# Substitutions in a nanobody against a SocA-like Panacea domain protein

Target sequence: MEAMEIAKYFLFLARNREAGNTISNLKIQKMLYYAQGYSLCLFEKPLFSDRIEAWKHGPVVKTIYKQFKKYGLDSISFDELSNFNTDSIANNKEIQELLVFIFNKYGSMSA

Starting nanobody (VHH) sequence: DVQLVESGGGLVQPGGSLRLSCAASESISGINLLAWYRQGPGEQRELVAVISSRGNTAYADSVKGRFTISRDNAKNMVYLLMSNLRPEDTAVYYCNRLAGSPWGQGTQVTVSS

Backbone model:
């Protein structure tokens, strides 16, 4: 699975929440980091193949940073979800449950 | 929705042990991620432990090495073995799927000297 698909699923979850949920690039990176860690523990395999790099302000998936750096510290536009298909994640219940848990735990926190 | 009923809580001294049980109303064989959560007085509910259908586990840092989650799919049971209990482990303990569903009543664990 690619990190961009996981990142967009988090963005999809944020769009579906009523309380004006917004997600920054930094918050996406944090959630990707934790999701990968849980996957290695629980599923004995990486959730995504993209490399997590150690940058000054924390772990970063480079392809995700490049895509969303245009928003700076601001919320990522839900226009990034144009043509995004949730089926591969929604049809994999163990991955979907993990991502919902990560989103609920870390999605409301300050980045 | 599967109903999960927690039991086995009680009053225990610091350093003691306790085994919590979680009985499911339906088969848990098809549930990939099962978890114990806890909520202390005035606190948010927090994950304590999670177990996959393959038996792989993850734990909160505060309980690593002291607590053991297990599941018995044939009996439709999830367990939490708690050892070397501390006063800060005092909470209502809940069993659920990782992504949450309606919460049960939980079972109270009180660790008091």
């Amino acid at each position: 699975m690619e990190a961009m698909e996981i990142a967009k699923y988090f963005l999809f979850l944020a769009r579906n929440r009523e309380a004006g949920n917004t997600i920054s690039n930094l918050k996406i990176q944090k959630m990707l980091y934790y999701a990968q860690g849980y996957s290695l523990c629980l599923f004995e395999k990486p959730l995504f193949s993209d490399r997590i790099e150690a940058w000054k302000h924390g772990p970063v998936v480079k392809t995700i940073y490049k895509q969303f750096k245009k928003y700076g510290l601001d919320s990522i536009s839900f226009d990034e979800l144009s043509n995004f298909n949730t089926d591969s994640i929604a049809n994999n219940k163990e991955i979907q449950e993990l991502l919902v848990f990560i989103f609920n735990k870390y999605g409301s926190m300050s980045a | 929705d599967v109903q999960l009923v927690e039991s086995g809580g009680g009053l225990v001294q610091p350093g003691g042990s306790l085994r919590l049980s979680c009985a499911a109303s339906e088969s848990i064989s098809g549930i990939n991620l099962l978890a114990w959560y806890r909520q202390g007085p005035g606190e948010q509910r927090e994950l304590v432990a999670v177990i996959s259908s393959r038996g792989n586990t993850a734990y909160a840092d505060s309980v690593k090495g002291r607590f053991t989650i297990s599941r018995d799919n044939a009996k439709n049971m999830v367990y939490l073995l708690m050892s070397n209990l501390r006063p800060e482990d005092t909470a209502v303990y809940y069993c659920n799927r990782l992504a949450g569903s309606p919460w049960g009543q939980g079972t109270q664990v009180t660790v008091s000297s």

The target was an antitoxin SocA-like Panacea domain-containing protein from Campylobacterales, possibly just one domain of it. The nanobody started on a mostly helical site, where target Tyr38, Leu42, Phe43 and Phe101 offered hydrophobic surface and Glu44, Glu94 and Glu97 supplied negative charge.

All structures and binding effects here were computed rather than measured, so they may be mistaken. Numbering is sequential along each chain and follows no antibody scheme. Substitutions were always in the nanobody, and each step was compared with the parent sequence, the best design up to that point.

## Step 1: p.Leu33Tyr and p.Ala99Asp

Leu33 in CDR1 rested against target Phe43, while Ala99 in CDR3 touched target Glu97 and Val100. The double substitution ranked higher and became the parent sequence.

Tyr33 reached target Leu42, Glu94 and Glu97 and hydrogen-bonded to the Glu94 backbone. Asp99 lay against target Phe101 and hydrogen-bonded to Asn104. Both added polar anchoring to their packing, which may explain the gain, but their shares could not be separated.

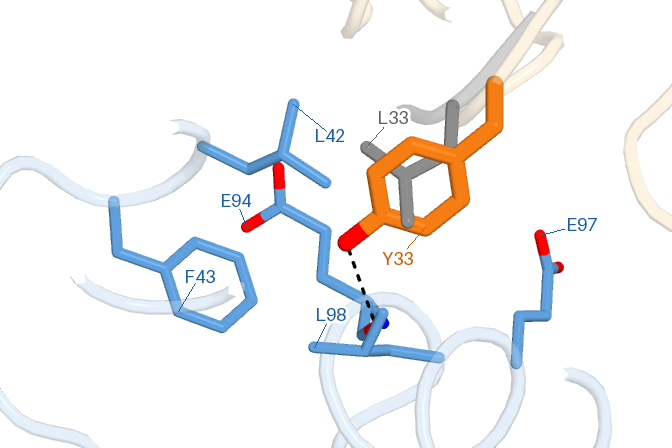
Substitution p.Leu33Tyr, with the old side chain gray, the new one orange, and target residues including Leu42, Glu94 and Glu97 blue. The close-ups each come from a single predicted structure, whose polar contacts are dashed; the text counts only contacts that most of the models share.

## Step 2: p.Tyr33Phe and p.Asp99Glu

These substitutions removed the hydroxyl of Tyr33 and lengthened Asp99, the hydrogen-bond partners of target Glu94 and Asn104, respectively. The ranking hardly moved, so the parent stayed.

Phe33 covered similar ground plus target Phe43, while Glu99 touched only Val100. Both hydrogen bonds disappeared, perhaps offset by a new salt bridge from nanobody Arg97 to target Glu97.

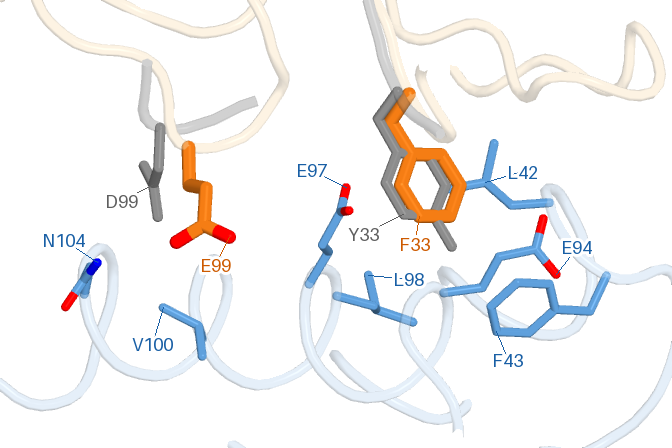
Substitutions p.Tyr33Phe and p.Asp99Glu near target Phe43, Glu94, Val100 and Asn104.

## Step 3: p.Asn32Ser and p.Asp99Tyr

Asn32 in CDR1 touched target Glu94 and hydrogen-bonded to Glu97, and Asp99 engaged target Phe101 and Asn104. Replacing both was expected to reduce affinity sharply, and neither change was kept.

Ser32 preserved the hydrogen bond but lost the packing, and Tyr99 reached only target Val100. A bulky ring may have fitted poorly where the small acid had been.

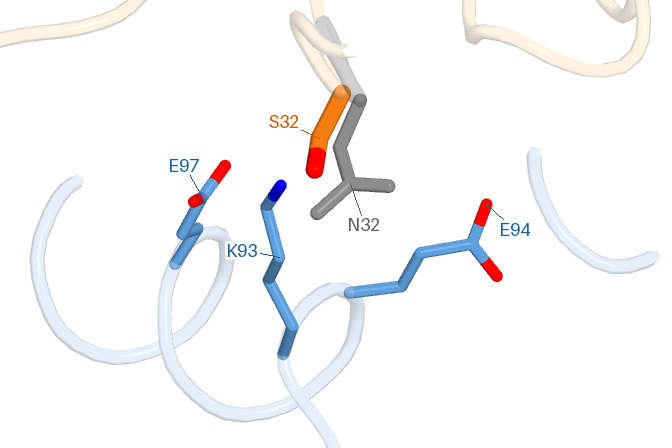
Substitution p.Asn32Ser beside target Lys93, Glu94 and Glu97.

## Step 4: p.Asn32Asp, p.Tyr33Trp and p.Asp99Asn

Asn32 and Tyr33 both contacted target Glu94 and Glu97, while Asp99 bonded to target Asn104. This variant ranked far lower and was dropped.

Asp32 put a negative charge close to target Glu97, a plausible source of repulsion. Trp33 retained the bond to the Glu94 backbone, whereas Asn99 traded Asn104 for the backbones of target Glu97 and Phe101. Several CDR2 contacts also vanished, so the charge was not the only suspect.

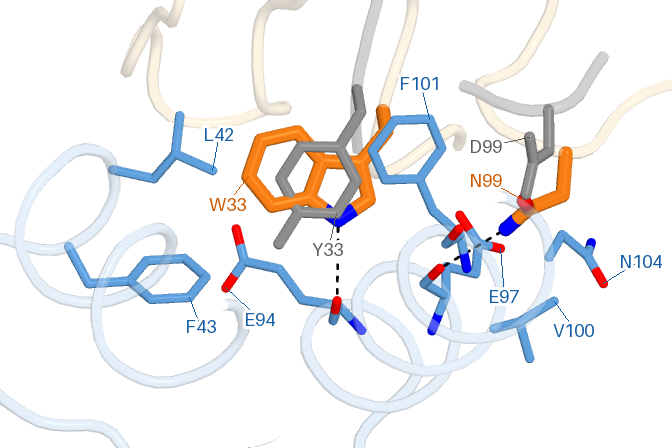
Substitutions p.Tyr33Trp and p.Asp99Asn among target Leu42, Glu94, Phe101 and Asn104.

## Step 5: p.Leu98Tyr and p.Asp99Ser

Nanobody Leu98 and Asp99 both leaned on target Phe101. With the pair replaced, the modelled interface deteriorated severely, and the parent stood.

The variant could not be placed reliably, leaving no new contacts to interpret. Crowding by Tyr98 and loss of the acid at 99 were both possible causes.

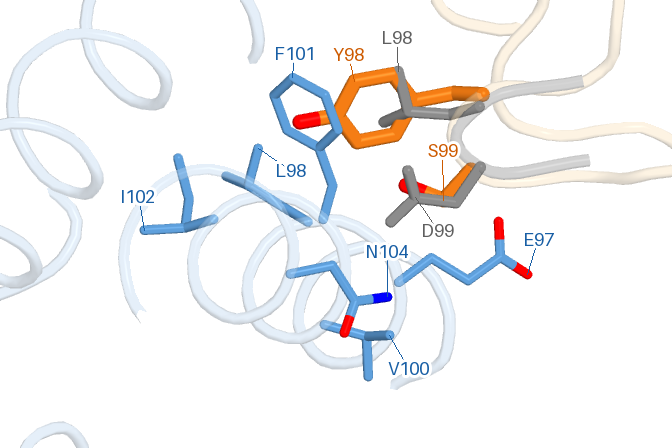
Substitutions p.Leu98Tyr and p.Asp99Ser laid onto the parent's pose, near target Phe101 and Asn104.

## Step 6: p.Tyr33His and p.Ser52Gly

Tyr33 spanned target Leu42, Glu94 and Glu97, while Ser52 in CDR2 only grazed Leu42. The combination ranked lower and was discarded.

His33 touched target Phe43 and Glu94 and bonded to Glu97, and Gly52 remained peripheral. Elsewhere, nanobody Asn56 lost its bond to the target Leu42 backbone, and Asp99 left Phe101 and Asn104 to sit near the like-charged Glu97. Those indirect changes probably outweighed the new hydrogen bonds.

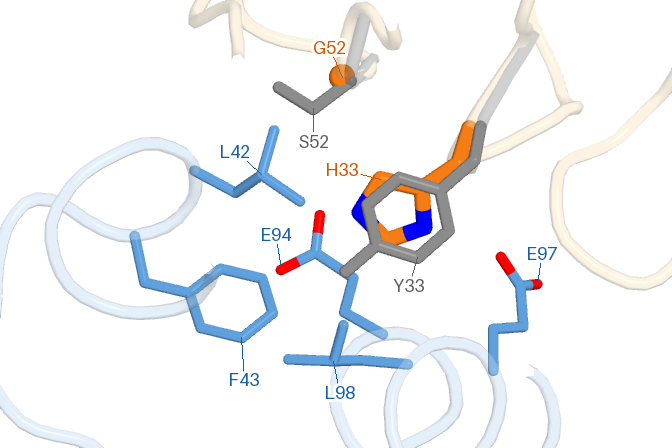
Substitutions p.Tyr33His and p.Ser52Gly with target Leu42, Phe43, Glu94 and Glu97.

## Step 7: p.Ser53Arg and p.Asn56Thr

In CDR2, Ser53 brushed target Glu94, while Asn56 bonded to the target Leu42 backbone and touched Glu44. Predicted affinity was essentially unchanged, and the parent was retained.

Thr56 reproduced the asparagine's contacts, and Arg53 found no lasting partner. Adding positive charge near an acidic surface was apparently not enough in itself.

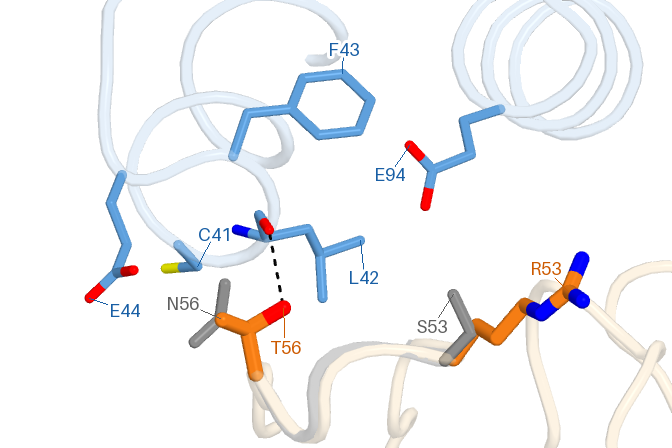
Substitutions p.Ser53Arg and p.Asn56Thr near target Leu42, Glu44 and Glu94.

## Step 8: p.Tyr33Arg, p.Val50Leu and p.Ala58Val

Tyr33 and the CDR2 residues Val50 and Ala58 all contacted target Leu42, with Ala58 also touching Tyr38 and Cys41. A steep fall in rank ruled this set out.

No dependable binding arrangement emerged. Three side chains around the same target leucine had changed shape at once, so the loss could not be assigned to any one.

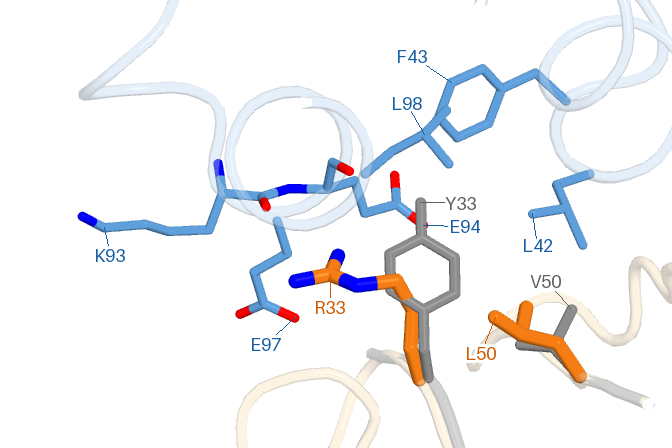
Substitutions p.Tyr33Arg and p.Val50Leu overlaid on the parent's pose, with target Leu42, Phe43 and Glu94.

## Step 9: p.Tyr33Gln and p.Asn56Gly

Tyr33 and Asn56 each hydrogen-bonded to the target backbone, at Glu94 and Leu42, respectively. The variant ranked about level with the parent and did not replace it.

Gln33 kept the Glu94 bond, added one to target Glu97 and touched Phe43. Gly56 contributed little, but nanobody Ser52 took over bonding to the Leu42 backbone. That compensation suggested the bond mattered more than which residue supplied it.

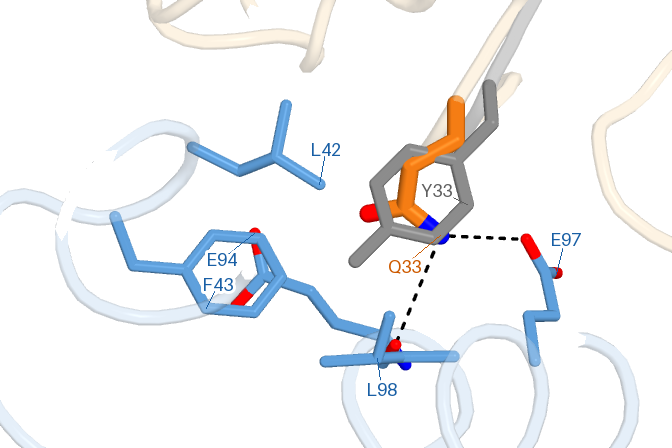
Substitution p.Tyr33Gln facing target Phe43, Glu94 and Glu97.

## Step 10: p.Ser52Asn and p.Ala58Val

Ser52 made only glancing contact with target Leu42, and Ala58 sat against target Tyr38, Cys41 and Leu42. These substitutions were expected to enhance affinity, and both entered the parent sequence.

Asn52 pressed against Leu42 and bonded to its backbone, and nanobody Arg54 gained a bond to that backbone too. Val58 met the same residues as alanine with more hydrophobic bulk. Either substitution could have helped, even though nanobody Val50 lost touch with Leu42.

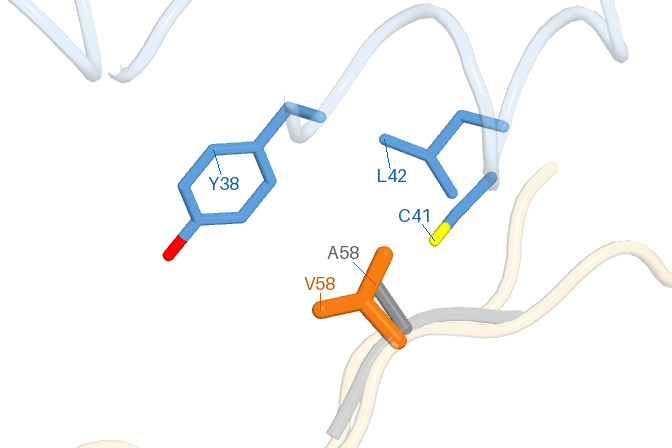
Substitution p.Ala58Val against target Tyr38, Cys41 and Leu42.

## Step 11: p.Asn52Lys, p.Val58Met and p.Asp99Val

Asn52 bonded to the target Leu42 backbone, Val58 covered the Tyr38 patch, and Asp99 bonded to Asn104. The modelled interface deteriorated, so the parent remained.

Lys52 kept the backbone bond and formed a salt bridge with target Glu94, while Met58 preserved valine's contacts. However, Val99 could not bond to Asn104, and nanobody Arg54 and Asn56 both released the Leu42 backbone. The salt bridge seemingly did not repay those losses.

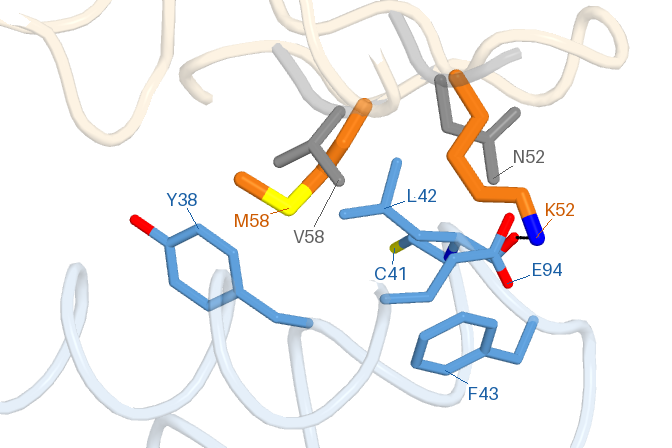
Substitutions p.Asn52Lys and p.Val58Met with target Tyr38, Leu42 and Glu94.

## Step 12: p.Asn32Arg and p.Asp99Ala

Asn32 hydrogen-bonded to target Glu97, and Asp99 to target Asn104. Their replacements ranked lower and were not carried forward.

The nanobody shifted on the target. Arg32 made no stable contact despite the nearby glutamates, Ala99 moved over to target Lys93 and Glu97, and nanobody Tyr33 lost its Glu94 backbone bond. The original residues may have helped hold the orientation.

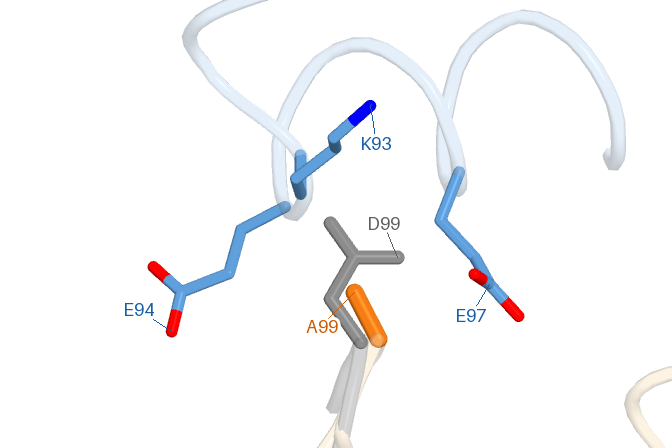
Substitution p.Asp99Ala near target Lys93, Glu94 and Glu97, with the old binder laid onto the new pose.

## Step 13: p.Thr57Pro, p.Val58Pro and p.Asp99Gly

Thr57 skimmed target Cys41 and Leu42, Val58 contacted both along with Tyr38, and Asp99 met Phe101 and Asn104. Predicted affinity fell, leaving the parent in place.

The nanobody adopted a different pose. Pro57 just reached target Cys41, Pro58 retained only Tyr38, and the Gly99 backbone bonded to Glu97. Consecutive prolines may have distorted the end of CDR2, though the loss of Asp99 confounded that reading.

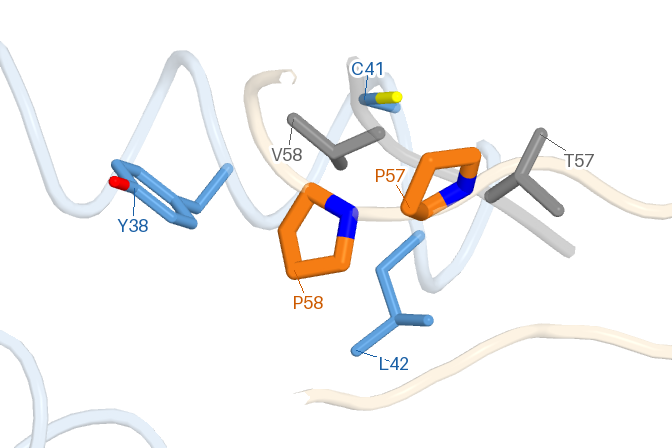
Substitutions p.Thr57Pro and p.Val58Pro beside target Tyr38, Cys41 and Leu42.

## Step 14: p.Asn32Phe, p.Val50Ile and p.Ser101Arg

Asn32 contacted target Glu94 and Glu97, whereas neither Val50 nor CDR3 Ser101 consistently reached the target. The modelled interface improved, and all three substitutions joined the parent sequence.

Phe32 gave up the Glu97 hydrogen bond to lie along target Lys93 and Glu94. Ile50 reached target Tyr38 and Phe101, and nanobody Tyr33 picked up Phe43. Better nonpolar packing was a likely reason, while contacts revealed no role for Arg101, which stayed off the target.

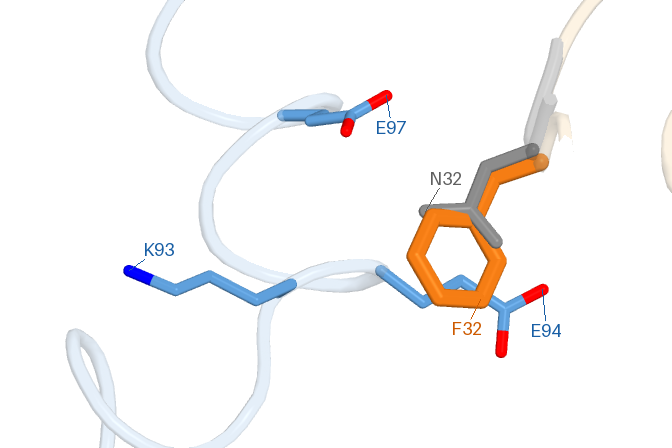
Substitution p.Asn32Phe alongside target Lys93, Glu94 and Glu97.

## Step 15: p.Phe32Arg and p.Asp99His

Phe32 lay on target Lys93 and Glu94, and Asp99 still engaged Phe101 and Asn104. The variant ranked far below the parent and was set aside.

Its position on the target was too uncertain to explain the loss. As in step 12, arginine at 32 had come with removal of the acid at 99, so their effects remained entangled.

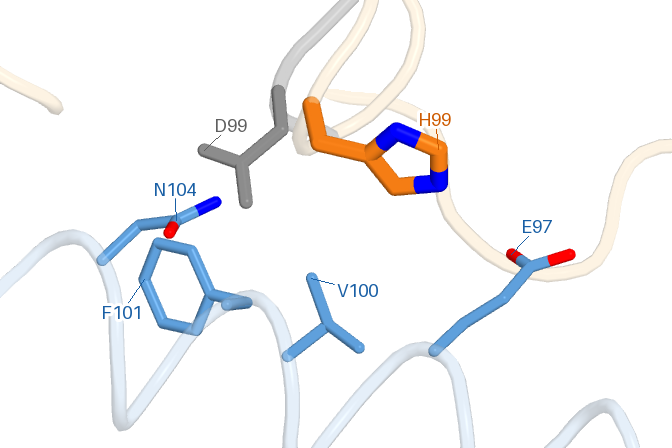
Substitution p.Asp99His superimposed on the parent's pose, near target Phe101 and Asn104.

## Step 16: p.Phe32Asn, p.Tyr33Met and p.Val58Ala

Phe32 touched target Lys93 and Glu94, Tyr33 stretched from Leu42 to Glu97, and Val58 met Tyr38 and Leu42. A large reduction in affinity was predicted, and the parent was kept.

Asn32 touched only target Glu94, Met33 lost Glu97 and the Glu94 backbone bond, and Ala58 met the same partners with less bulk. Thinner coverage at several positions may have added up.

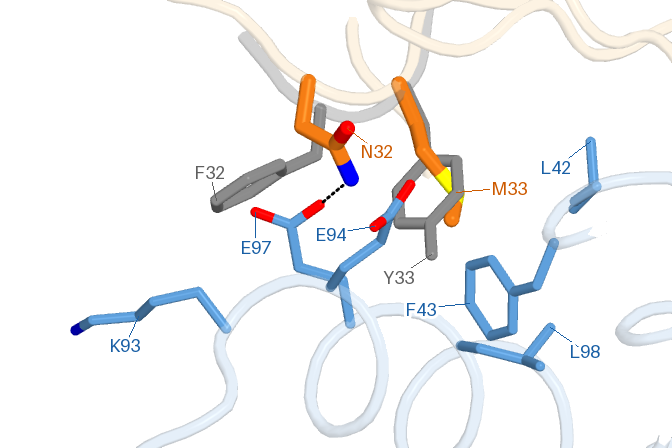
Substitutions p.Phe32Asn and p.Tyr33Met among target Leu42, Phe43, Lys93 and Glu94.

## Step 17: p.Tyr33Arg and p.Ile50Leu

Tyr33 bridged target Leu42 and Phe43 to the Glu94 helix, while Ile50 sat against target Tyr38 and Phe101. The modelled interface deteriorated drastically, and the pair was rejected.

As with Arg33 and Leu50 in step 8, no trustworthy pose was found. Burying arginine beside hydrophobic residues, or losing beta-branching at 50, could have been responsible, but neither was tried without the other.

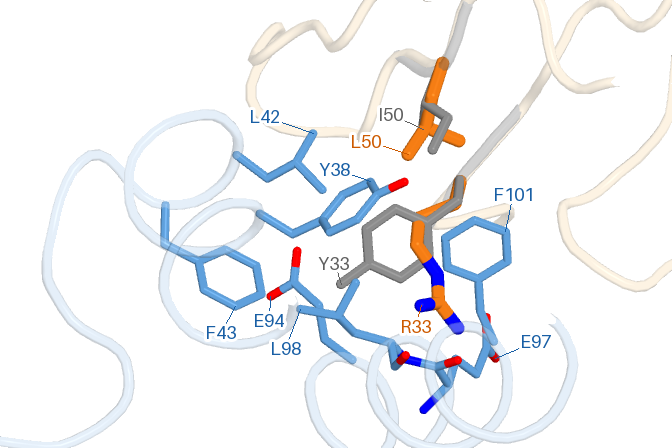
Substitutions p.Tyr33Arg and p.Ile50Leu placed on the parent's pose, with target Tyr38, Leu42, Glu94 and Phe101.

## Step 18: p.Phe32Asn and p.Asn56Arg

Phe32 rested on target Lys93 and Glu94, and Asn56 bonded to the Leu42 backbone and touched Glu44. The ranking stayed much the same, as did the parent sequence.

Asn32 regained its bond to target Glu97. Arg56 bonded to the target Cys41 backbone and formed a salt bridge with Glu44. Unless Arg56 masked a cost, asparagine was acceptable at 32, pointing to Met33 or Ala58 as the likelier problem in step 16.

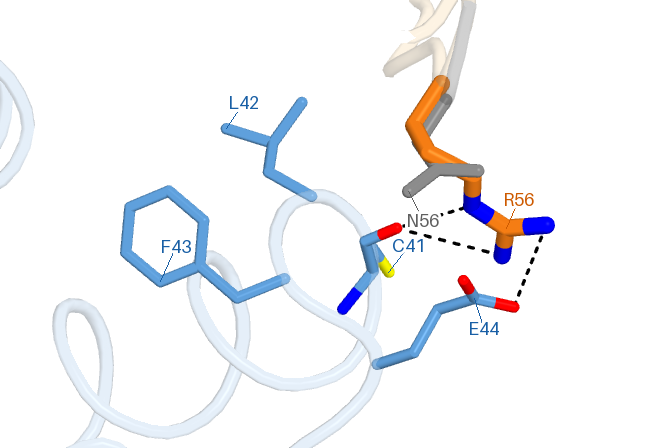
Substitution p.Asn56Arg with target Cys41, Leu42 and Glu44.

## What the predictions favored

The best design came from step 14. It ranked far higher than the start and had a confidently predicted interface, carrying p.Asn32Phe, p.Leu33Tyr, p.Val50Ile, p.Ser52Asn, p.Ala58Val, p.Asp99's acid in place of alanine (p.Ala99Asp) and p.Ser101Arg.

Final sequence: DVQLVESGGGLVQPGGSLRLSCAASESISGIFYLAWYRQGPGEQRELVAIINSRGNTVYADSVKGRFTISRDNAKNMVYLLMSNLRPEDTAVYYCNRLDGRPWGQGTQVTVSS

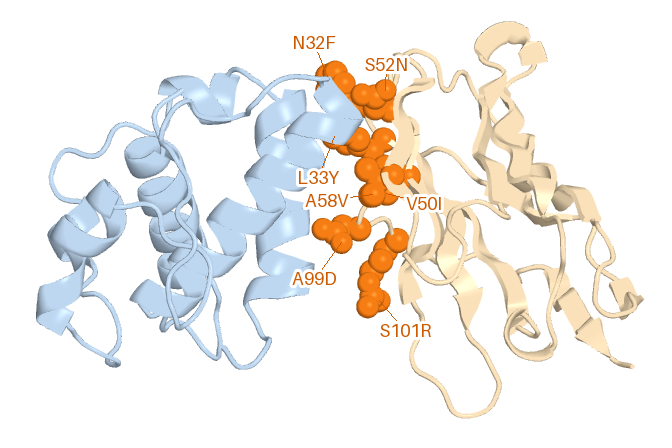
The final complex, with the target pale blue, the nanobody pale orange and side chains that differ from the start as orange spheres.

The predictions favored compact hydrophobic side chains over target Tyr38, Leu42 and Phe101, supplied by nanobody Leu47, Ile50, Val58 and Leu98. They also favored CDR2 hydrogen bonds to the target Leu42 backbone, made by Asn52 and Asn56. Position 56 was permissive, with threonine, glycine and arginine all appearing in level-ranking variants.

Nanobody Tyr33 linked the hydrophobic patch to target Glu94, which also formed a salt bridge with nanobody Arg54. Phenylalanine or glutamine at 33 held level in the combinations tried, and position 32 accepted phenylalanine or asparagine. At 99 the preference appeared to be an acid, with aspartate reaching target Asn104. Every variant that gave up that acid ranked lower, although each carried other changes.

With the same caveat, the predictions argued against aspartate or arginine at 32, Arg33 paired with Leu50, Tyr98, and prolines at 57 and 58. Extra salt bridges to the target's glutamates never came with a higher rank in the steps that reported them, whereas closer packing and backbone hydrogen bonds did.